User: How does a binder cover a mostly helical surface where greasy side chains sit among hydroxyls, amides and charges? Burying the greasy ones is favorable, but polar groups need partners when they lose their water. The target is Enterocin A Immunity from Lactobacillus, and the binder is an 83-residue helical minibinder.

Target: MKREKPKTVLLAEINACLQEPISAKEKRIFLLAKRYLEKKKYLSAIVSSLQNALTPLAIREELSDGGKKIYRLLLDPKFPGKRRFGVGIMSLFRG

Starting binder: SEEEEERRRRRRRIRRLIKIAHLQYNKIKQLKQQLQQMERALEEEDEDDEDAQEEYRSTLQQYRNLLRDYRLILREIRRLRAQ

Modelled complex:
Amino acid sequence: MKREKPKTVLLAEINACLQEPISAKEKRIFLLAKRYLEKKKYLSAIVSSLQNALTPLAIREELSDGGKKIYRLLLDPKFPGKRRFGVGIMSLFRG
Amino acid sequence: SEEEEERRRRRRRIRRLIKIAHLQYNKIKQLKQQLQQMERALEEEDEDDEDAQEEYRSTLQQYRNLLRDYRLILREIRRLRAQ
């Protein structure tokens, strides 16, 4: 079983969502996030921007099913997955 | 009645917002732990690693933004309960 990179997972979910009937507001948000994924180096900045843009829509219940899926992914404590920071620290969490 | 239906709708909305707040809170806890790990790594071996420093700064920004979002949801919950 192959482990996919976090950026690849997020981009795939965004592309899938863009193929669904979504609002113009969601479309603008996801197209911007897609552009950032192509340009920006740091996933955490992209995730932060997307989180911030989607939270008001989640509060107002304006997210599509695809938008809800992406929002839950961003808030998943396991996403984006294990970091390479401090090999010893990560070994402690593997227990 | 219309008033009872409105109260039921308000209670359902409050429950949905609480679920979102719980997701946010769990993520905030994870980010706080992650930031602590990054701080230790930067102090020990990665001080001159520009990529690691930028990742720390963006993660810190994510944490701060999510705290702001969490406060907004809690404020909305309180507003709805005061009605």
């Amino acid at each position: 079983m192959k482990r996919e990179k976090p950026k690849t997972v997020l981009l795939a979910e965004i592309n899938a969502c863009l193929q669904e009937p979504i609002s113009a507001k969601e479309k603008r948000i996801f197209l911007l996030a897609k552009r950032y994924l192509e340009k920006k180096k740091y996933l955490s900045a992209i995730v932060s921007s997307l989180q911030n843009a989607l939270t008001p829509l989640a509060i107002r219940e304006e997210l599509s099913d695809g938008g809800k899926k992406i929002y839950r992914l961003l808030l998943d404590p396991k996403f984006p997955g294990k970091r390479r920071f401090g090999v010893g620290i990560m070994s402690l969490f593997r227990g | 009645s219309e008033e009872e239906e409105e109260r039921r709708r308000r209670r359902r909305r409050i429950r949905r917002l609480i679920k979102i707040a719980h997701l946010q809170y769990n993520k905030i806890k994870q980010l706080k732990q992650q930031l602590q790990q990054m701080e230790r790594a930067l102090e020990e071996e990665d001080e001159d690693d520009e990529d690691a420093q930028e990742e720390y700064r963006s993660t810190l920004q994510q944490y701060r933004n999510l705290l702001r979002d969490y406060r907004l949801i809690l404020r909305e919950i309180r507003r709805l309960r005061a009605q």

Model: The balance has to be struck position by position. All structures and binding outcomes here are computed predictions, not laboratory measurements.

User: Take I20→Y + A41→Y, in the binder's first helix. I20 rests against target A58, and A41 has no steady partner.

Model: Computed binding goes down sharply. Y20 touches target A58 and Y71, while Y41 meets target R84 and F85, hydrogen bonding to the arginine. However, the binder shifts and loses packing on target S44, A45 and P77. The rings may fit only by displacing it. The starting design remains the current lead.

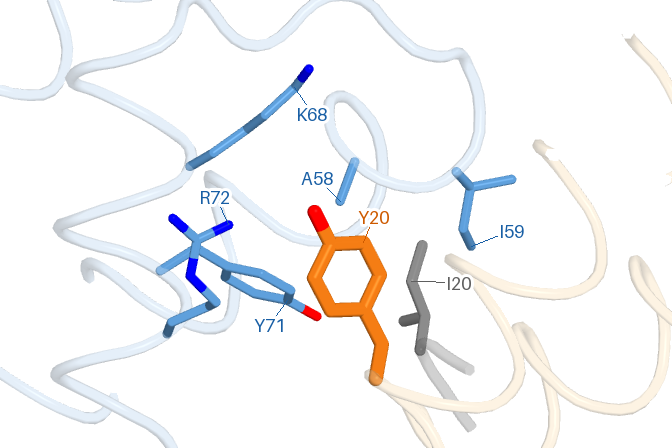
I20→Y near target A58, I59 and Y71, with the old side chain gray, the new one orange and target residues blue. Each close-up shows one of several predicted models, with close polar atoms joined by dashes; the text follows the consensus of the predictions, so the two can differ.

User: What about R12→A + Q30→A + D51→G? R12 has no steady contact, Q30 lies against target P77, and D51, in the second helix, hydrogen bonds to target Y42.

Model: These changes are predicted to improve binding, and this becomes the current lead. A30 still meets target P77, G51 only grazes target Y42, and binder L66 gains contact with target Q51. The contacts do not clearly explain the gain.

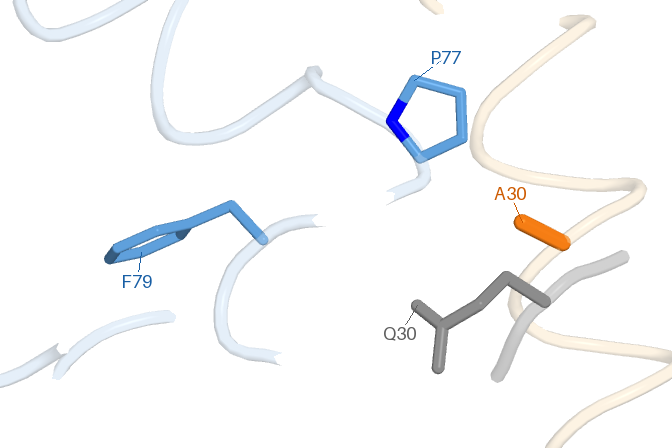
Q30→A beside target P77 and F79.

User: And D69→L? This second-helix aspartate touches target T55 and hydrogen bonds to it.

Model: Computed binding goes up, so L69 joins the current lead. It gives up the hydrogen bond and lies against target Q51 and T55. Burying a carboxylate is costly, and leucine probably does better by covering the carbon portions of these polar residues.

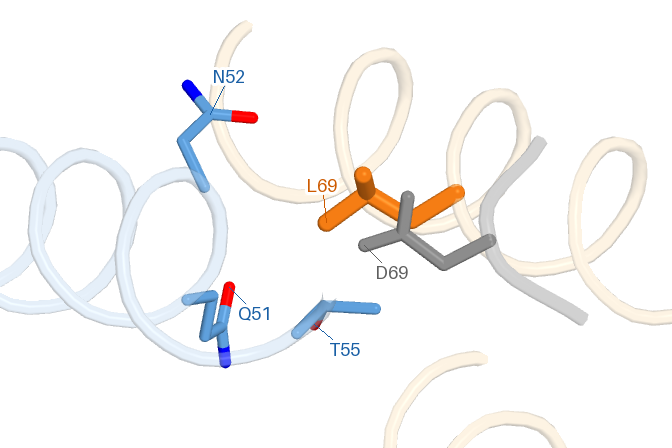
D69→L among target Q51, N52 and T55.

User: What does Q24→I + Q62→Y + L66→N do? Q24 hydrogen bonds to target Y71 and touches L75. Q62 fits against target V47, S48 and Q51, hydrogen bonding to the last, and L66 touches target Q51 and L75.

Model: It is predicted to impair binding severely, and is dropped. I24 keeps only target L75, and Y62 leaves target Q51 for S44. N66 hydrogen bonds to target Q51 but loses L75. Polar and greasy groups seem less well matched, though no single change can be blamed.

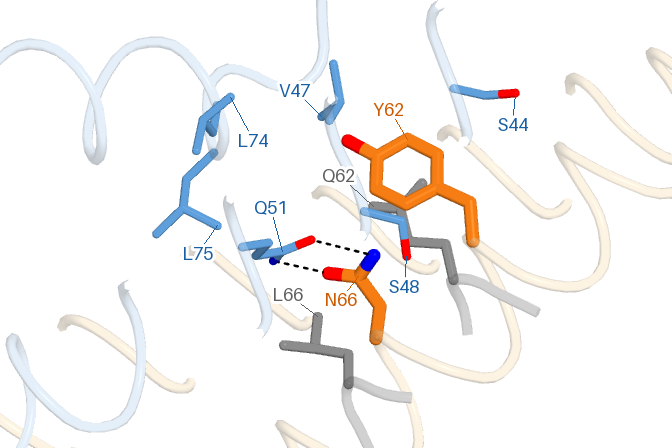
Q62→Y + L66→N with target S44, V47, S48, Q51 and L75.

User: Consider N65→Q + L66→F. N65 hydrogen bonds to target S48, and L66 sits against target Q51 and L75.

Model: Computed binding falls far below the current lead. Q65 bonds to target N52 instead, and F66 adds target V47, but binder Q62 loses its hold on target Q51. The larger pair may crowd that neighbor.

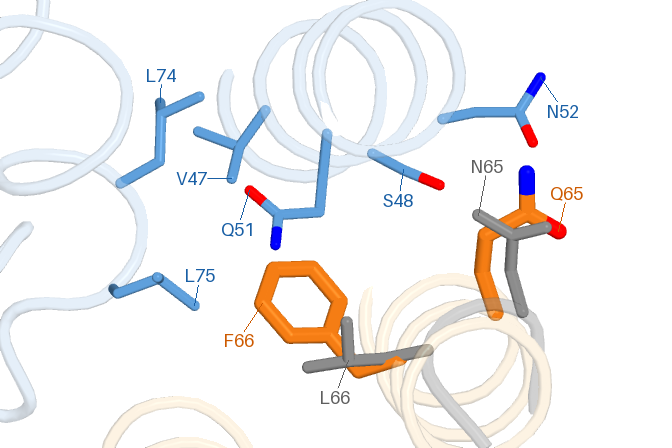
N65→Q + L66→F with target V47, S48, Q51, N52 and L75.

User: How about Q37→E, at a first-helix position with no steady target contact?

Model: Computed binding is essentially unchanged. E37 finds no steady partner either, which probably explains the indifference. The current lead keeps Q37.

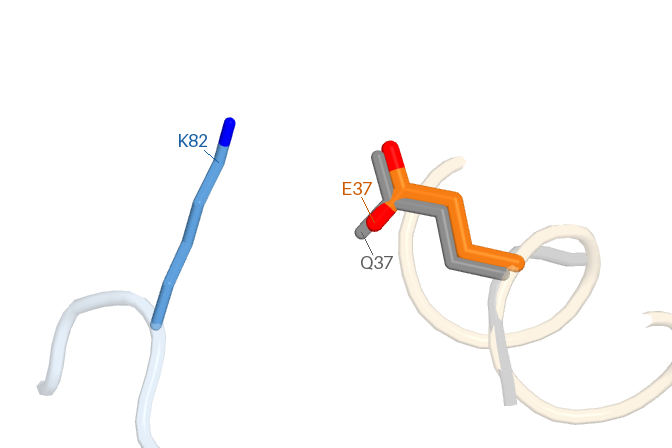
Q37→E near target K82.

User: What of L23→M + N26→I? L23 leans on target L75, and N26 just brushes target P77.

Model: Predicted binding stays about level, and neither change is kept. M23 still meets target L75, and I26 settles against target P77. An added nonpolar contact need not bring a gain.

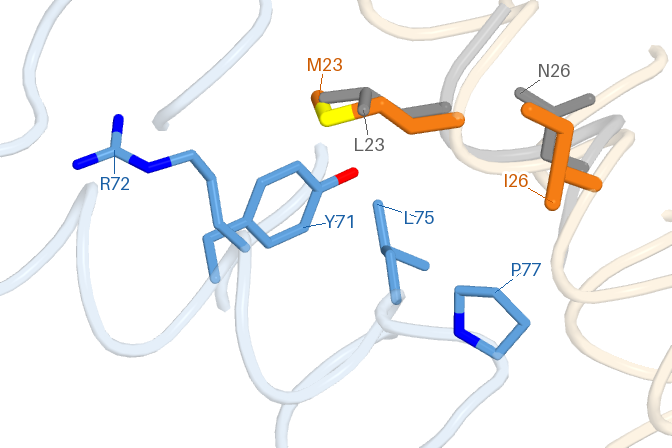
L23→M + N26→I near target L75 and P77.

User: And I20→L + L23→T + A30→F? I20 now touches target A58 and Y71, L23 meets target L75, and A30 meets target P77.

Model: Computed binding goes down, so the current lead stands. L20 keeps target Y71 but loses A58, while T23 and F30 retain their partners. Binder L66 also slips off target L75. Poorer packing here may outweigh new second-helix contacts with target T55 and I59.

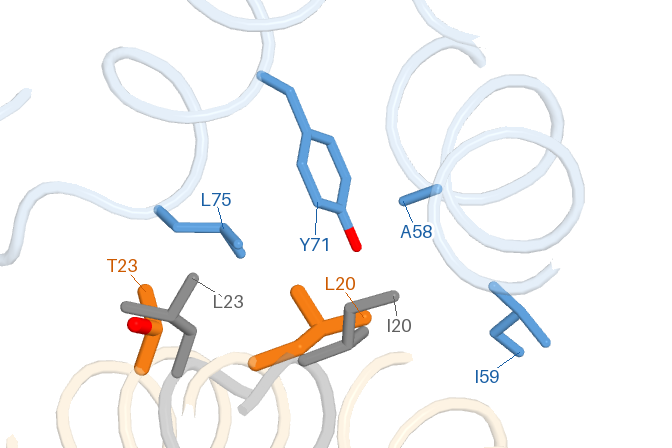
I20→L + L23→T with target A58, I59, Y71 and L75.

User: What happens with L17→K + E54→Y + Q62→W? L17 rests on target I59, E54 on target Y42, and Q62 on target V47, S48 and Q51.

Model: Computed binding drops steeply, and the design is set aside. K17 bonds to the backbone of target I59 and forms a salt bridge with target E61. Y54 stays on target Y42, and W62 keeps the bond to target Q51 while reaching S44 and P80. These contacts do not explain the loss, though partly burying lysine or accommodating tryptophan could be costly.

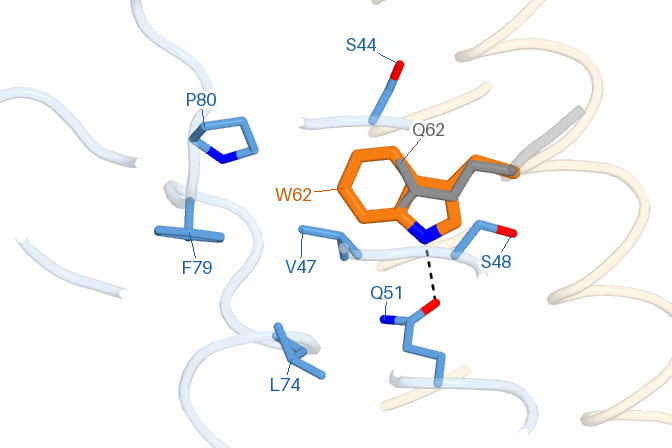
Q62→W among target S44, V47, S48, Q51 and P80.

User: Take L17→G + N65→A, where L17 covers target I59 and N65 bonds to target S48.

Model: The pair is predicted to impair binding greatly and is not kept. Both small residues hardly reach their former partners, the binder shifts, and its L23 and Q24 leave target L75. Lost packing and glycine's tendency to loosen helices are plausible causes, but the changes are not separated.

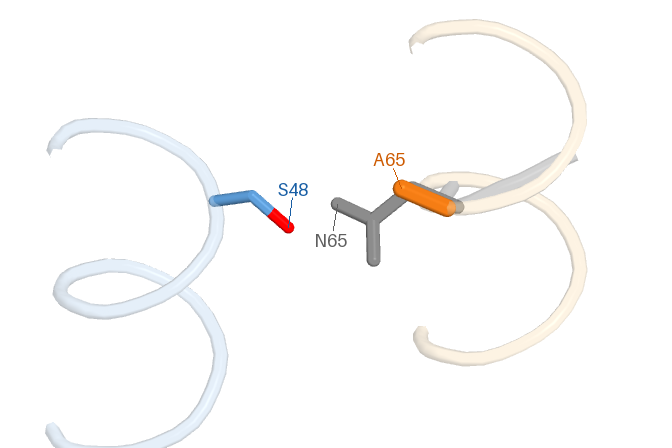
N65→A near target S48, with the old binder superimposed on the new pose.

User: What about R13→E + L17→F? R13 hydrogen bonds to the backbone of target I59, the residue that L17 touches.

Model: Computed binding goes far down, leaving the current lead in place. The binder cannot be placed reliably, so its new contacts are unknown. Glutamate cannot donate arginine's hydrogen bond and might repel target E61, while phenylalanine might be too bulky.

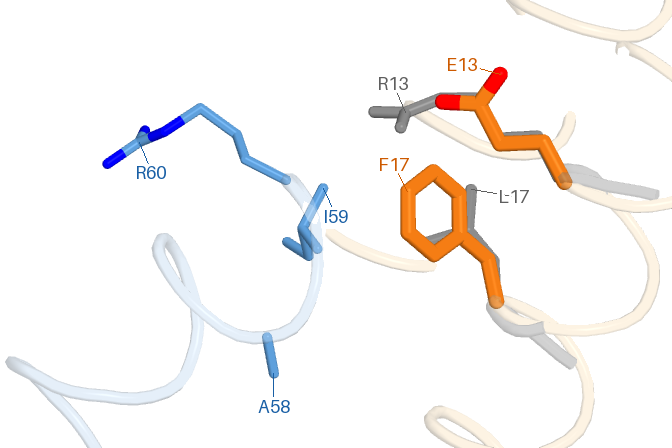
R13→E + L17→F overlaid on the earlier design's pose, near target A58, I59 and R60.

User: And R16→A + A41→E + E55→K? R16 forms a salt bridge with target E61, A41 touches target F85, and E55 touches target Y42 and F85.

Model: There is little difference in computed binding, and the current lead stays. A16 and E41 have no steady partners, and K55 only skims target Y42. The lost contacts, salt bridge included, appear dispensable, although binder I73 newly meeting target T55 could compensate.

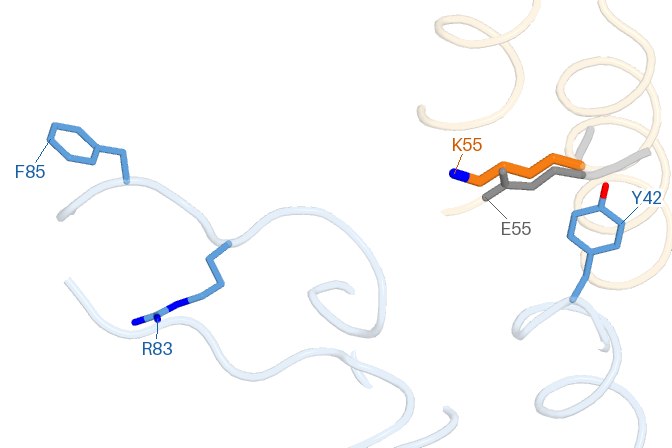
E55→K near target Y42, R83 and F85.

User: How does T59→V + E76→A fare? Binder T59 has a backbone hydrogen bond with target S44, and binder E76 has no steady contact.

Model: Computed binding goes up, and both changes enter the current lead. V59 and A76 only graze target S44 and I59, respectively. Elsewhere, binder R13 gains contact with target E61, and binder I73 with target T55. The cause is unclear, but may be a subtle reseating of the helices.

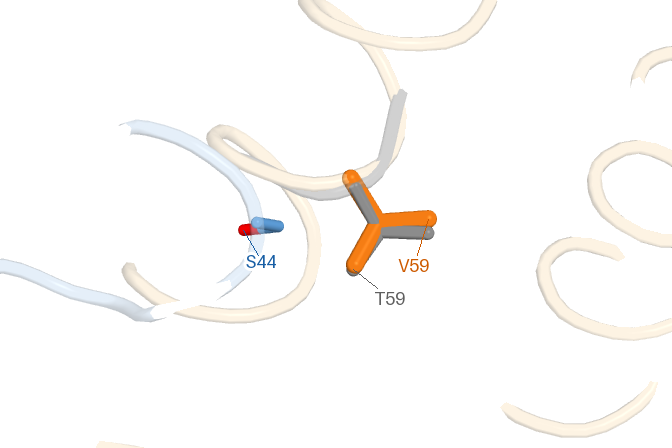
T59→V beside target S44.

User: Consider L69→Q + I73→Y. L69 now lies across target Q51, N52 and T55, and I73 across target T55 and I59.

Model: This is predicted to impair binding and is dropped. Q69 adds hydrogen bonds to target N52 and T55, and Y73 keeps the same partners, but binder Q62 loses target Q51. As with aspartate at 69, the bonds may not repay the cost of shedding water, though the tyrosine could also be responsible.

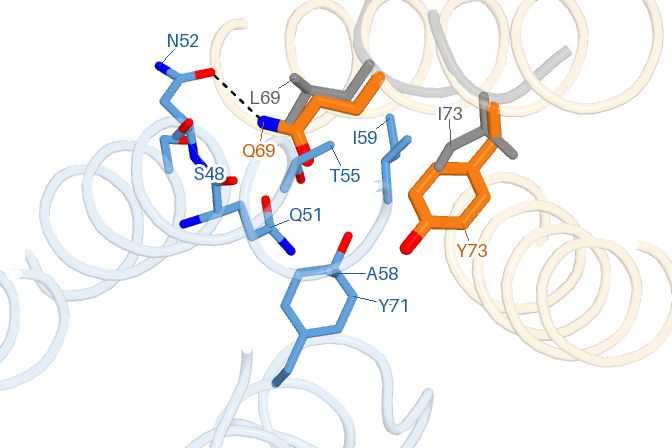
L69→Q + I73→Y with target Q51, N52, T55 and I59.

User: What does N65→H do alone, given the asparagine's bond to target S48?

Model: Computed binding holds about steady, and the current lead keeps N65. H65 rests against target N52, while the bond to target S48 disappears, as does one from binder R68 to target N52. The S48 bond thus seems optional, so its loss alone probably does not explain the earlier drops involving position 65.

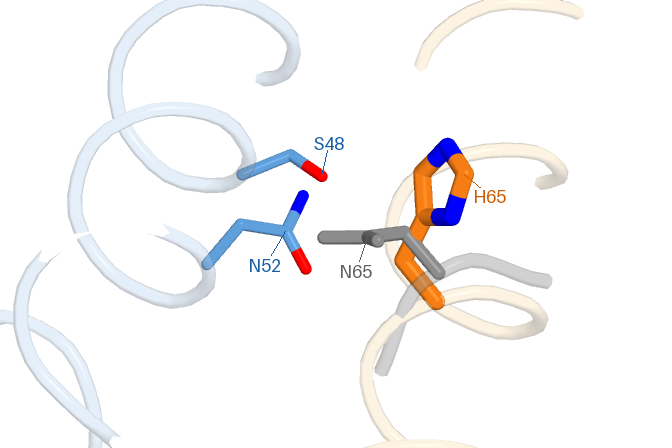
N65→H with target S48 and N52.

User: And K27→R? The lysine lies along target L75 and hydrogen bonds to the backbone of target D76 and F79, in a loop.

Model: Computed binding goes down, so K27 stays. R27 keeps those contacts and adds a bond to the backbone of target L74, yet binder Q62 loses target Q51. The broader arginine tip may disturb the neighboring fit despite carrying the same charge.

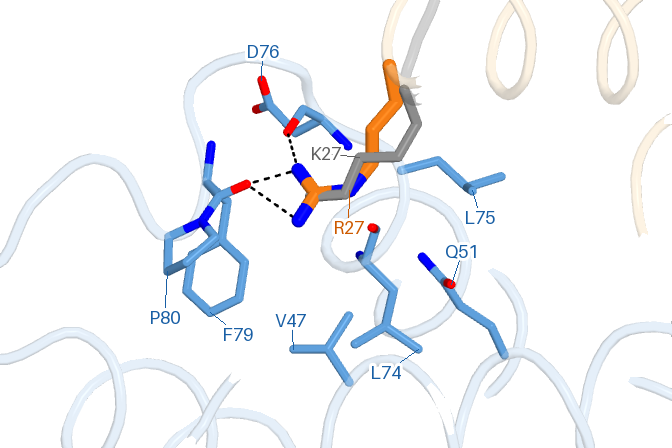
K27→R among target Q51, L74, L75, D76 and F79.

User: What about R13→L + Q37→R? R13 bonds to the backbone of target I59 and touches target E61, while Q37 scarcely reaches target K82.

Model: A large fall in computed binding rules this design out. L13 cannot make the hydrogen bond and hardly meets target I59, and R37 puts positive charge near target K82. Binder Q62 again loses target Q51. Both the missing bond and the repulsion could contribute.

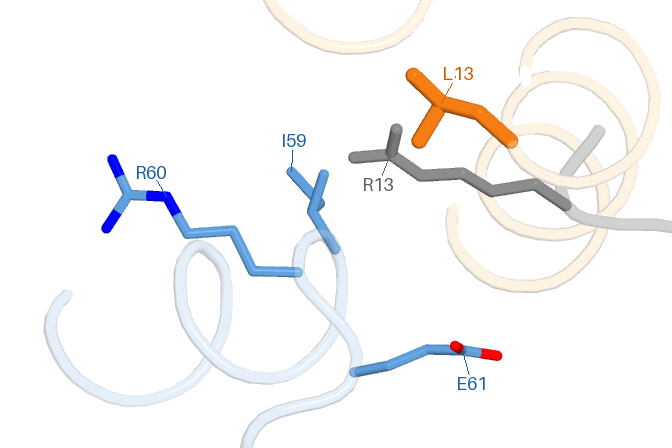
R13→L near target I59, R60 and E61.

User: And R16→Q + Q62→K? R16 pairs with target E61, and Q62 nestles against target V47, S48 and Q51.

Model: Together they are predicted to impair binding severely, with no dependable placement from which to read contacts. Since an earlier design tolerates losing R16, a charge at the closely packed position 62 is the likelier cause, though it is not tested alone.

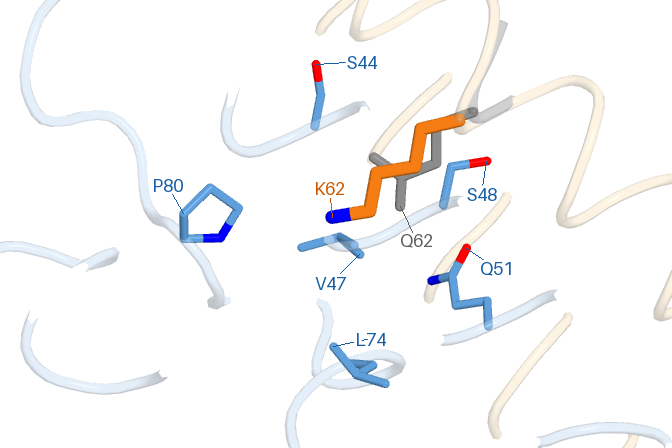
Q62→K overlaid on the earlier design's pose, near target V47, S48 and Q51.

User: Which design is best overall, and what does this target want?

Model: The current lead, carrying R12→A + Q30→A + D51→G + T59→V + D69→L + E76→A. Its computed binding is far above the start, and its interface is confidently predicted.

Final binder: SEEEEERRRRRARIRRLIKIAHLQYNKIKALKQQLQQMERALEEEDEDDEGAQEEYRSVLQQYRNLLRLYRLILRAIRRLRAQ

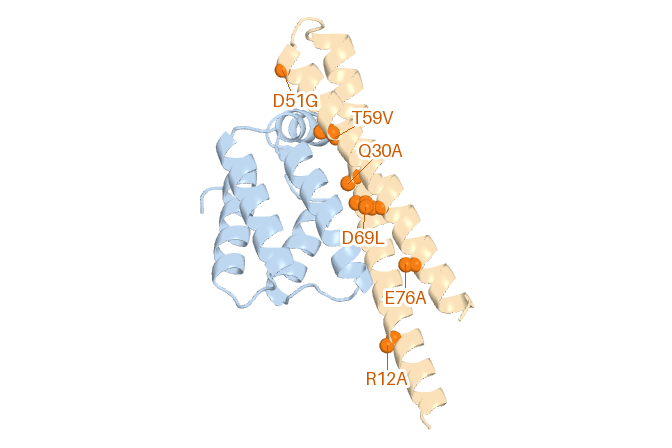
The whole final complex, with the target pale blue, the binder pale orange and side chains that differ from the start as orange spheres.

The predictions favor medium-sized aliphatic side chains along both binder helices: L17, L72 and I73 around target I59, I20 on target Y71, and L23 and L66 on target L75. The clearest evidence is for binder L69, which outperforms aspartate even against the polar target Q51 and T55.

They also favor keeping well-fitted polar residues: R13 and K27 bonding to the target backbone, and Q62 bonding to target Q51. Of these, only K27 is tested alone, but every design that replaces R13 or Q62 has much lower computed binding, and the Q62 bond vanishes in several other losing designs. Binder positions 16, 55 and 65 appear more forgiving.

The predictions argue against combinations that put large rings into the closely packed interface, replace its leucines with polar residues or glycine, or bring like charges together. Extra contacts are no guarantee of better predicted binding, especially when they disturb those already in place.